Designing a minibinder against a PepSY domain-containing protein

The target is a PepSY domain-containing protein from Lachnospiraceae, or possibly one domain of it. Its site is a largely hydrophobic helical stretch near the N-terminus, together with nearby loop residues.

Target sequence: MKRNKKRYLTGVLLLILATFIYIEAQPYEVVSSSVFSSSDLTETRLYVIMNTLLPAEEASFAKNVISDYQKINGPRGKASYELRLYRTEVHYKLHIEYTVIVCDADGQVL

The 85-residue binder meets this site with two helices and starts as: SPLSEEEKQEIRDIIEVIRNVIKISQSLLRTDLAIERTLERMVAEGPTPETEQQLRMIKKIVRVVKAYIAMLKRIVAILEAMLAN

This is the structural model for those sequences.
């Protein structure tokens, strides 16, 4: 294999690694939220970019997102959270949903 | 169909490149593990939102680099098997 082909292949492999690292280095982002309140229940829908391509611990991730959201917005009494998860910003823009998790206010999957 | 000597040599060249990338990736992994240990100590001594976020980030990066190295090693094993036949 010619030296230029070797350099090209090395560059491609390192670029793939750099791309994965760049994505994983991004914190998750809540890009949109909707709150639907009734007298009995507050339902919050969060659109979340996970910024991970690796297998996720969805229940643990959901708990962290809900905890962080409540730190900013305050805890709610009787509440549920619907998390619509996207792996990356590109998936979000292309409407390629990873999964939907519905949780209570403590982050327990329902 | 048997591989020509030209095809075998191209495979050997590819293996050499992948092994070099593995070496580079292993060096990065060692650096990232050292960063992770430092952040674990910092969080243990006094957690802040910033250091906790950095620790979560480095743990994700370590998982990526480990998975990447593992994938490259599997590719080398496959290519070596092709040469043995």
């Amino acid at each position: 294999m010619k030296r230029n082909k070797k350099r090209y292949l090395t560059g491609v492999l390192l670029l793939i690694l750099a791309t994965f690292i760049y994505i994983e280095a991004q914190p998750y982002e809540v890009v949109s939220s909707s709150v639907f309140s009734s007298s009995d229940l507050t339902e919050t829908r969060l659109y979340v970019i996970m910024n991970t391509l690796l297998p996720a611990e969805e229940a643990s991730f959901a708990k962290n997102v809900i905890s962080d959201y409540q730190k900013i917005n305050g805890p709610r009494g009787k509440a549920s959270y619907e998390l619509r998860l996207y792996r990356t910003e590109v998936h979000y823009k292309l409407h390629i949903e990873y999964t939907v998790i519905v949780c209570d206010a403590d982050g327990q999957v329902l | 169909s048997p591989l020509s000597e030209e095809e075998k040599q191209e495979i050997r060249d590819i293996i050499e490149v992948i092994r070099n990338v593995i070496k580079i990736s292993q060096s990065l992994l060692r650096t990232d593990l050292a960063i992770e240990r430092t952040l674990e100590r910092m969080v243990a001594e006094g957690p802040t939102p910033e250091t906790e976020q950095q620790l979560r980030m480095i743990k994700k990066i370590v998982r990526v680099v480990k998975a990447y190295i593992a994938m490259l090693k599997r590719i080398v094993a496959i290519l070596e098997a092709m040469l043995a036949n």

All structures and effects on binding here are a computer model's presumably reasonable guesses, not measurements. Every change is made in the binder, and each mutant is compared with the parent sequence, meaning the best design so far.

Q: Binder Ile14 touches target Met1 and Leu9, Ile18 grazes Leu13, Lys60 hydrogen-bonds to the Glu24 and Gln26 backbones, and Tyr68 meets Leu13 and Leu17. Does the I14F, I18M, K60N, Y68W mutant lose or gain affinity?

A: Neither is predicted, so the parent sequence stays. Trp68 trades a hydrogen bond for broader packing on target Leu13, Ile16, Leu17 and Phe20, perhaps offsetting Phe14's loss of target Met1 and Asn60's loss of Gln26.

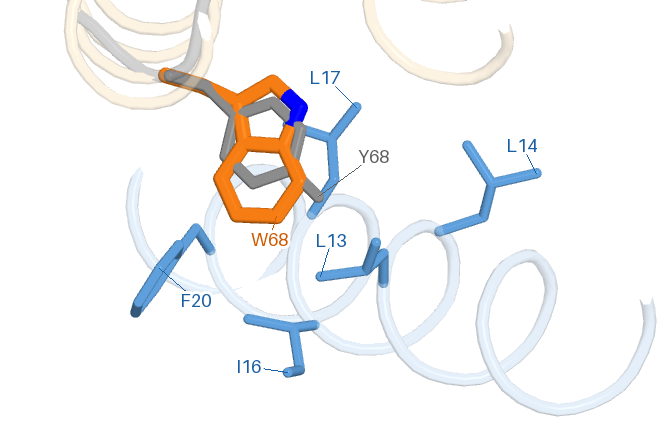
Y68W, with the old side chain gray, the new one orange, and target residues including Leu13, Ile16, Leu17 and Phe20 blue. These views use one predicted model apiece and draw its polar contacts as dashes; the text follows the consensus of the predictions, so the two can differ.

Q: Binder Lys60 bonds to target Glu24 and Gln26, Val64 rests on Phe20, Glu24 and Leu54, and Arg74 has no steady partner. Verdict on K60R, V64M and R74Q?

A: Predicted beneficial, and this becomes the parent sequence. The binder shifts, Arg60 bonds to the target's Glu24 backbone, and Met64 keeps valine's partners. These contacts do not explain the gain.

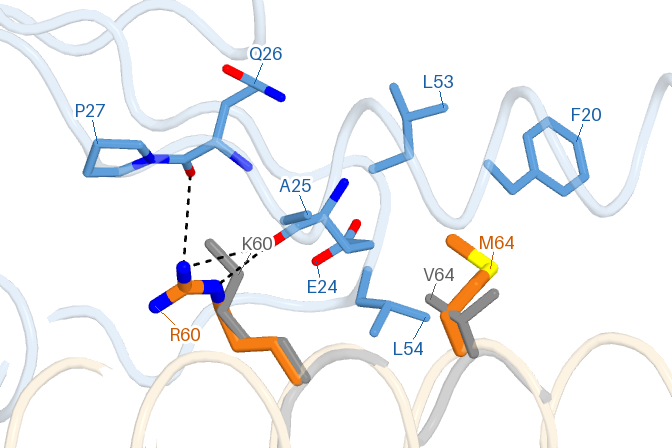
V64M and K60R near target Phe20, Glu24, Gln26 and Leu54.

Q: Binder Met64 lies against target Phe20, Glu24 and Leu54, while Met71 makes no lasting contact. Do M64A and M71F give the target a stronger partner?

A: Yes, a stronger predicted partner, and both changes carry forward. Ala64 keeps target Phe20 and Glu24, while Phe71 finds no partner. The binder moves again, and Arg60 now bonds to the target's Ala25 backbone and packs against Ala25 and Pro27. The small alanine may let the helix settle better.

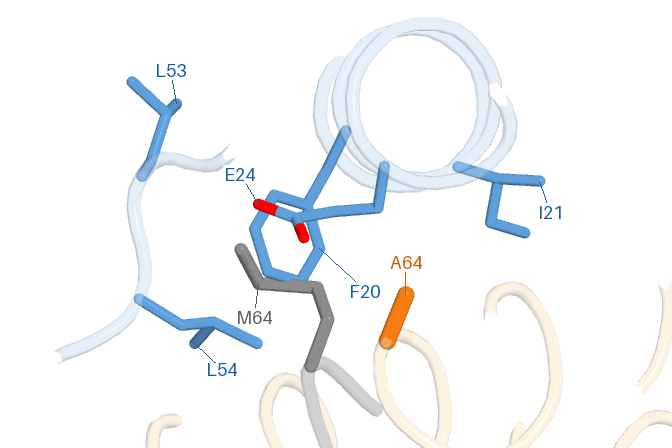
M64A near target Phe20, Glu24 and Leu54.

Q: Binder Glu7, Arg19 and Gln53 have no steady hold on the target. Is the E7Q, R19E, Q53E mutant a poorer binder?

A: No, it is predicted to be equivalent, and is not kept. Glu53 brushes target Pro27 and Arg60 adds contact with Glu24, apparently too little to matter.

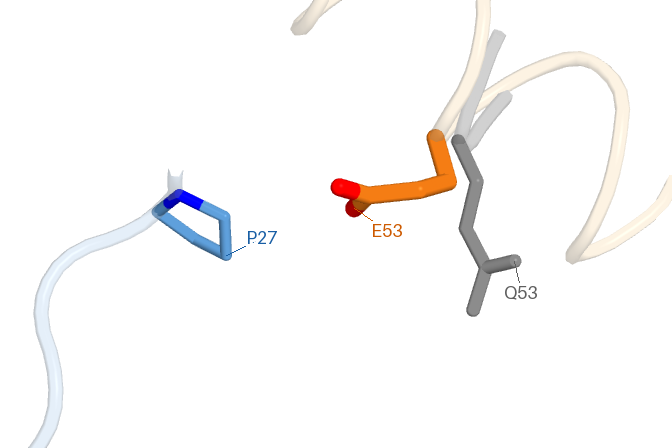
Q53E beside target Pro27.

Q: Binder Asp32, Glu50, Gln53 and Val62 also lack steady target contacts. Do D32S, E50K, Q53E and V62I lower or raise affinity?

A: They raise predicted affinity, and all join the parent sequence. Only Glu53 reaches the target, grazing Pro27 as it does in the previous mutant, so contacts leave this gain unexplained.

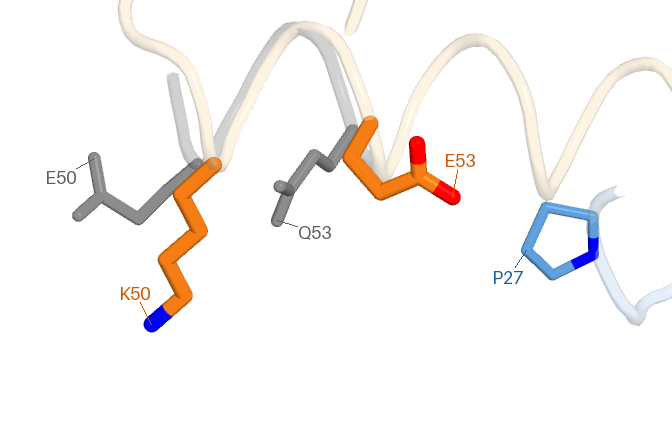
Q53E and E50K with target Pro27.

Q: Binder Ile14 touches target Met1 and Leu9, Val17 touches Lys6, Leu9 and Thr10, and Arg63 lies on Leu54 while bonding to Pro55's backbone. Verdict on I14T, V17I and R63S?

A: Detrimental in the prediction, and dropped. Ile17 adds target Met1, but Thr14 and Ser63 scarcely reach the target. Binder Asp13, Val21 and Ala67 lose their Lys6 salt bridge, Thr10 contact and Leu54 contact, respectively. The shorter side chains may loosen both ends of the interface.

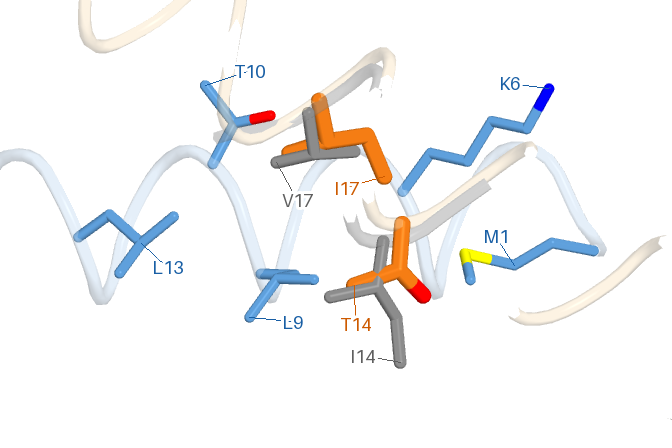
V17I and I14T near target Met1, Lys6, Leu9 and Thr10.

Q: Binder Val17 meets target Lys6, Leu9 and Thr10, Ser25 grazes Leu17, and Met42 and Pro47 lack steady partners. Do V17T, S25V, M42A and P47G make a stronger partner?

A: No, an equivalent one is predicted, so the parent sequence stands. Thr17 keeps only target Leu9, and binder Asp13 loses its salt bridge. Val25's hydrophobic contact with target Leu17 may compensate.

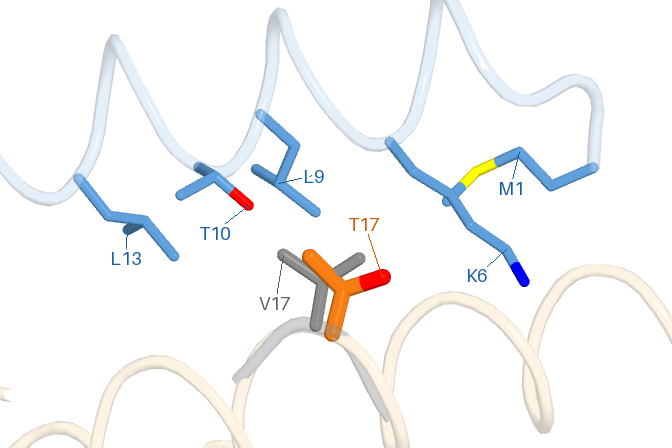
V17T near target Lys6, Leu9 and Thr10.

Q: Binder Glu16 forms a salt bridge with target Lys6, Val17 meets Lys6, Leu9 and Thr10, and Ser25 skims Leu17. Do E16Q, V17I and S25N make a poorer binder?

A: Yes, a poorer predicted binder, which is discarded. Ile17 keeps valine's partners and Asn25 meets target Leu17, but binder Val21 loses Thr10. Both salt bridges to target Lys6 disappear, a plausible cause.

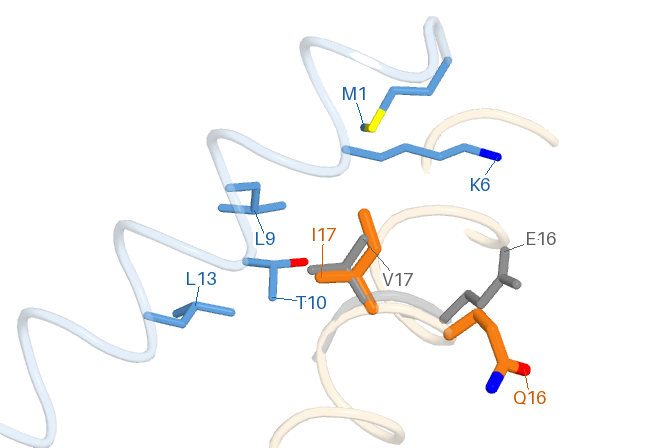
V17I and E16Q near target Lys6, Leu9 and Thr10.

Q: Binder Asp13 holds target Met1 and Lys6, Arg60 holds Ala25 and Pro27, and Ile61 touches Ile21 and Ala25. Binder Tyr68 bonds to target Leu13's backbone and covers Ile16, Leu17 and Phe20. Is affinity lost or gained with D13A, R60M, I61V and Y68F?

A: Predicted affinity is lost, and nothing carries forward. Ala13, Met60 and Phe68 lack the polar groups that bond to the target, and Val61 keeps only target Ile21. New contacts from binder Arg56 and Ala64 apparently cannot make up for this.

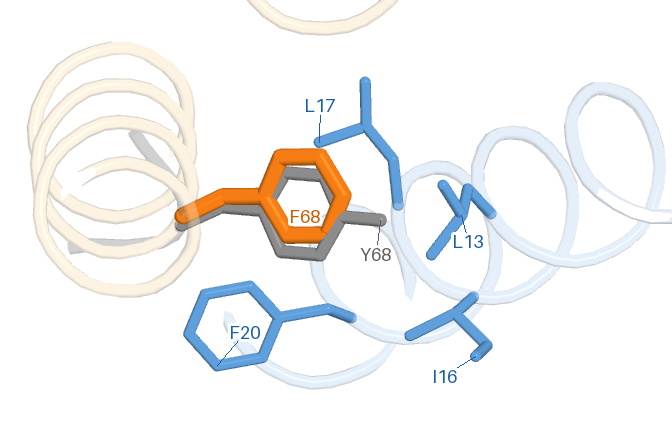
Y68F near target Leu13, Ile16, Leu17 and Phe20.

Q: Binder Ile14 meets target Met1 and Leu9, Arg60 meets Ala25 and Pro27, Arg63 meets Leu54 and Pro55, and Leu72 grazes Leu13. Verdict on I14Q, R60E, R63V and L72Y?

A: Predicted to be severely detrimental, and dropped. The model cannot place this binder reliably, so new contacts are unknown. Losing both arginines' bonds to the target backbone may contribute.

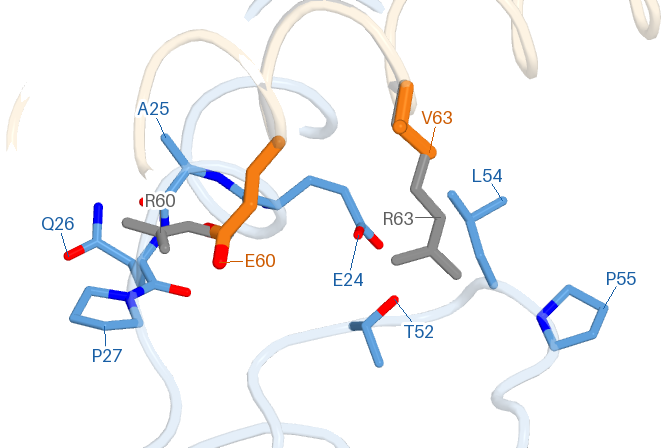
R60E and R63V, overlaid on the parent sequence's pose, near target Ala25, Pro27, Leu54 and Pro55.

Q: Binder Glu10 touches target Met1, Glu16 pairs with Lys6, Val21 rests on Thr10 and Leu13, and Arg60 holds Ala25 and Pro27. Do E10M, E16W, V21L and R60Y give a stronger partner?

A: No, a far weaker one is predicted, and it is discarded. No dependable binding arrangement emerges. Aromatic rings replacing charged side chains might both remove polar bonds and crowd the interface.

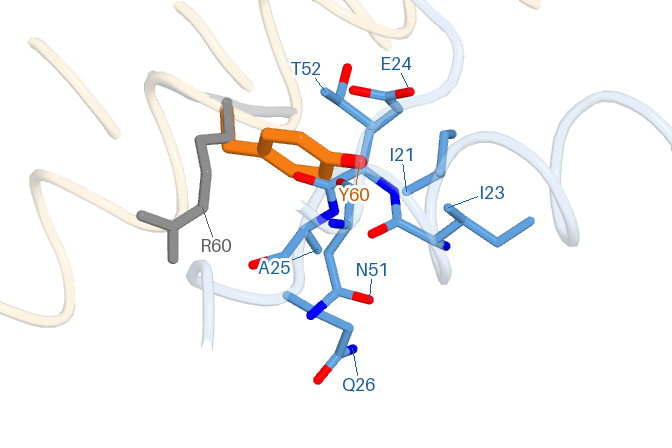
R60Y, overlaid on the parent sequence's pose, near target Glu24, Ala25 and Gln26.

Q: Binder Ser25 skims target Leu17, while Arg60 and Arg63 bond to the backbone at target Ala25 and Pro55. Is the S25Y, R60W, R63H mutant a poorer binder?

A: Yes, far poorer by prediction, and it is not kept. Its placement is uncertain, but rigid rings probably cannot reproduce arginine's flexible reach.

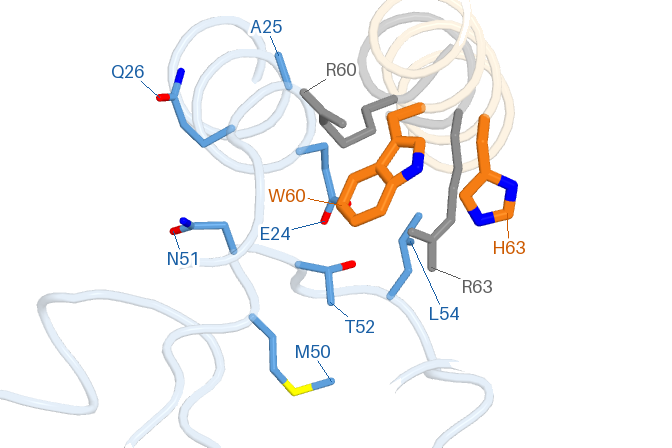
R60W and R63H near target Glu24, Ala25 and Leu54.

Q: Binder Glu16 pairs with target Lys6, Ile24 touches Leu14, Ser25 grazes Leu17, and Ala64 sits against Phe20 and Glu24. Do E16D, I24V, S25K and A64L lower or raise affinity?

A: They lower predicted affinity sharply, so the parent sequence stays. With no trustworthy complex, reasons are tentative: Asp16 may be too short for its salt bridge, or Leu64 may disturb how the helix sits.

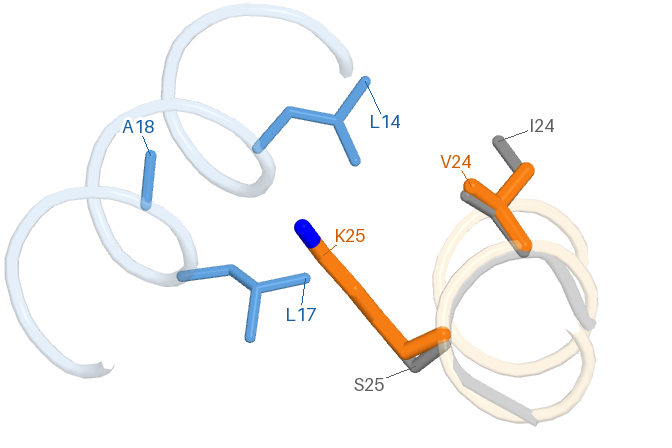
S25K and I24V, overlaid on the parent sequence's pose, near target Leu14, Leu17 and Ala18.

Q: Binder Ile24 touches target Leu14, Leu28 brushes Leu17 and Ile21, and Arg63 holds Leu54 and Pro55. Verdict on I24V, L28E and R63K?

A: Strongly detrimental as modelled, and dropped. Val24 keeps target Leu14. Lys63 keeps target Leu54 but loses the Pro55 bond, and binder Ala67 leaves Leu54. A looser hold on this loop, plus Glu28's charge near hydrophobic target Ile21, could explain the fall.

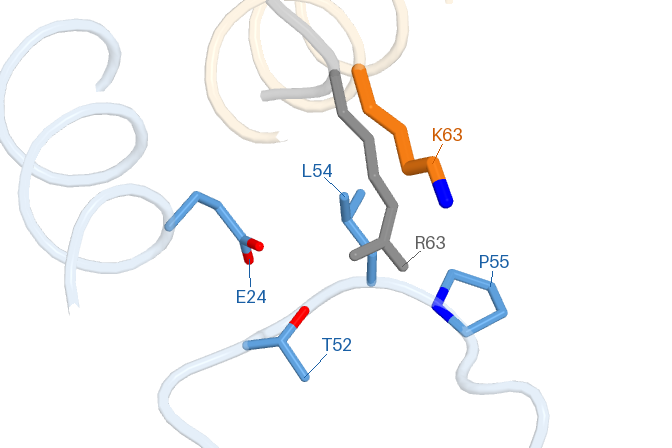
R63K near target Leu54 and Pro55.

Q: Binder Glu16 pairs with target Lys6, Val21 meets Thr10 and Leu13, Ile61 meets Ile21 and Ala25, and Tyr68 contacts Leu13, Ile16, Leu17 and Phe20. Do E16M, V21G, I61V and Y68H make a stronger partner?

A: No, a weaker one is expected, and it is set aside. Val61 keeps its partners, but Met16 cannot form a salt bridge, Gly21 has no side chain to pack, and His68 loses target Leu13 and Ile16. These losses probably add up.

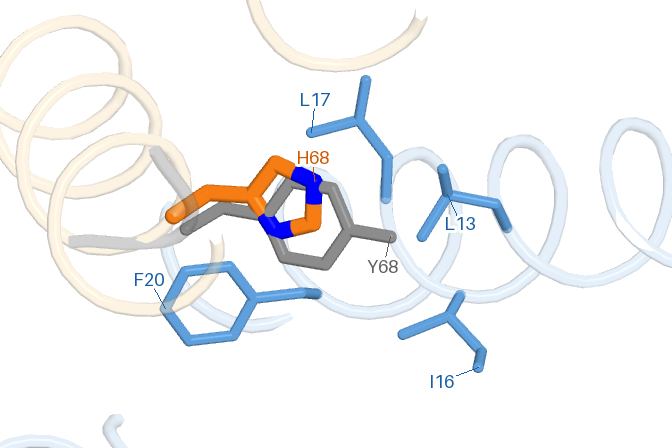
Y68H near target Leu13, Ile16, Leu17 and Phe20.

Q: Binder Ile14 and Val17 together cover target Met1, Lys6, Leu9 and Thr10, Val65 touches Ile21, and Leu72 grazes Leu13. Do I14W, V17E, V65Y and L72M make a poorer binder?

A: No, an equivalent one is predicted, and the parent sequence remains. Glu17 hydrogen-bonds to target Thr10, Tyr65 adds Leu17, and Met72 settles on Leu13. This may balance reduced packing on target Met1 and Ile16 and the loss of binder Asp13's salt bridge.

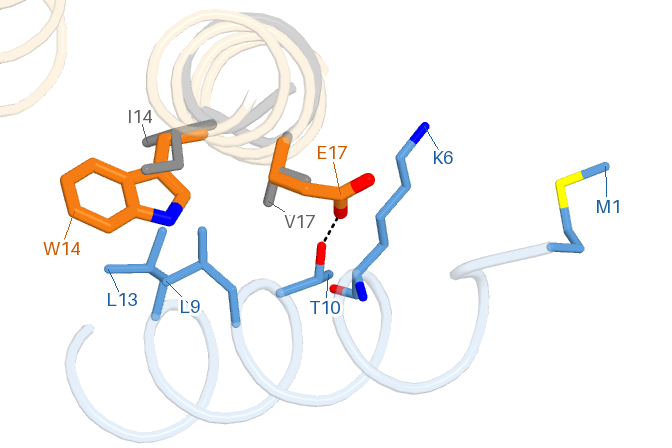
V17E and I14W near target Met1, Lys6, Leu9 and Thr10.

Q: Binder Val17 meets target Lys6, Leu9 and Thr10, Ser25 skims Leu17, Glu53 brushes Pro27, and Ala64 touches Phe20 and Glu24. Is affinity lost or gained with V17T, S25V, E53R and A64V?

A: Much predicted affinity is lost, and the mutant is dropped. Arg53 has no steady partner, and Val64 adds target Leu54 while binder Ile61 and Ala67 lose target Ala25 and Phe20. Since V17T and S25V also occur in a neutral mutant, suspicion falls on E53R or on Val64 propping the helix away.

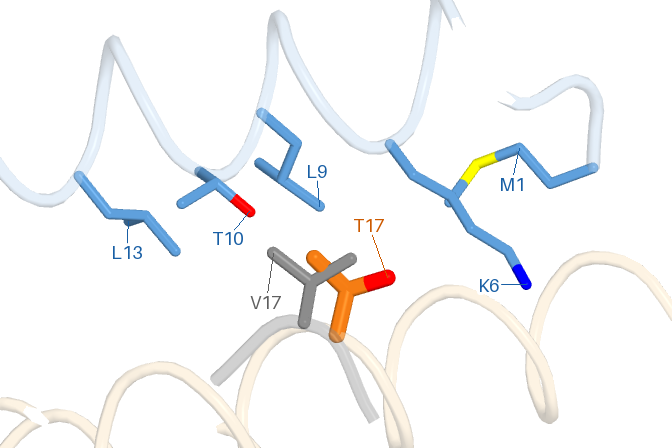
V17T near target Lys6, Leu9, Thr10 and Leu13.

The best design overall carries D32S, E50K, Q53E, K60R, V62I, V64A, M71F and R74Q, and is predicted to bind far better than the start.

Final sequence: SPLSEEEKQEIRDIIEVIRNVIKISQSLLRTSLAIERTLERMVAEGPTPKTEEQLRMIKRIIRAVKAYIAFLKQIVAILEAMLAN

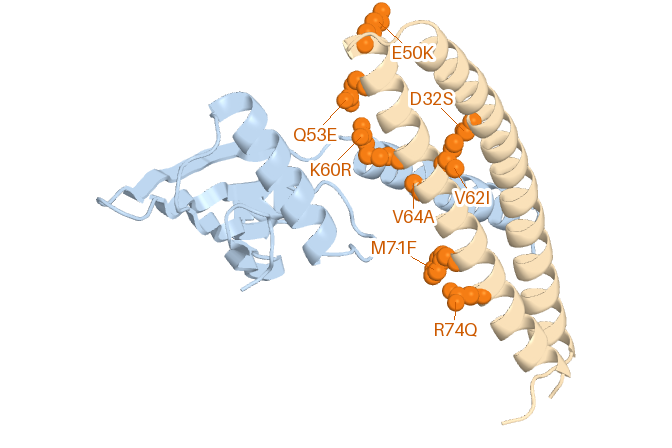
The final complex, with the target pale blue, the binder pale orange, and side chains that differ from the start as orange spheres.

On the binder's first helix, the predictions favor acidic Asp13 and Glu16 beside target Lys6, although Asp13's salt bridge appears dispensable. Hydrophobic Ile14, Val17, Val21 and Ile24 line the target from Met1 to Leu14, with binder positions 14 and 17 tolerating some variety.

On the second helix, they favor arginines at 60 and 63 to reach the target backbone, small alanines at 64 and 67 against target Phe20, and hydrophobic side chains at 61 and 65 over target Ile21. Position 68 suits a large aromatic such as tyrosine.

Because the changes come in groups, each position's role is an inference. Still, the predictions argue against replacing binder Glu16 or either arginine, stripping the side chain from 21, enlarging Ala64, or placing charge at 25 or 28 beside the target's hydrophobic helix.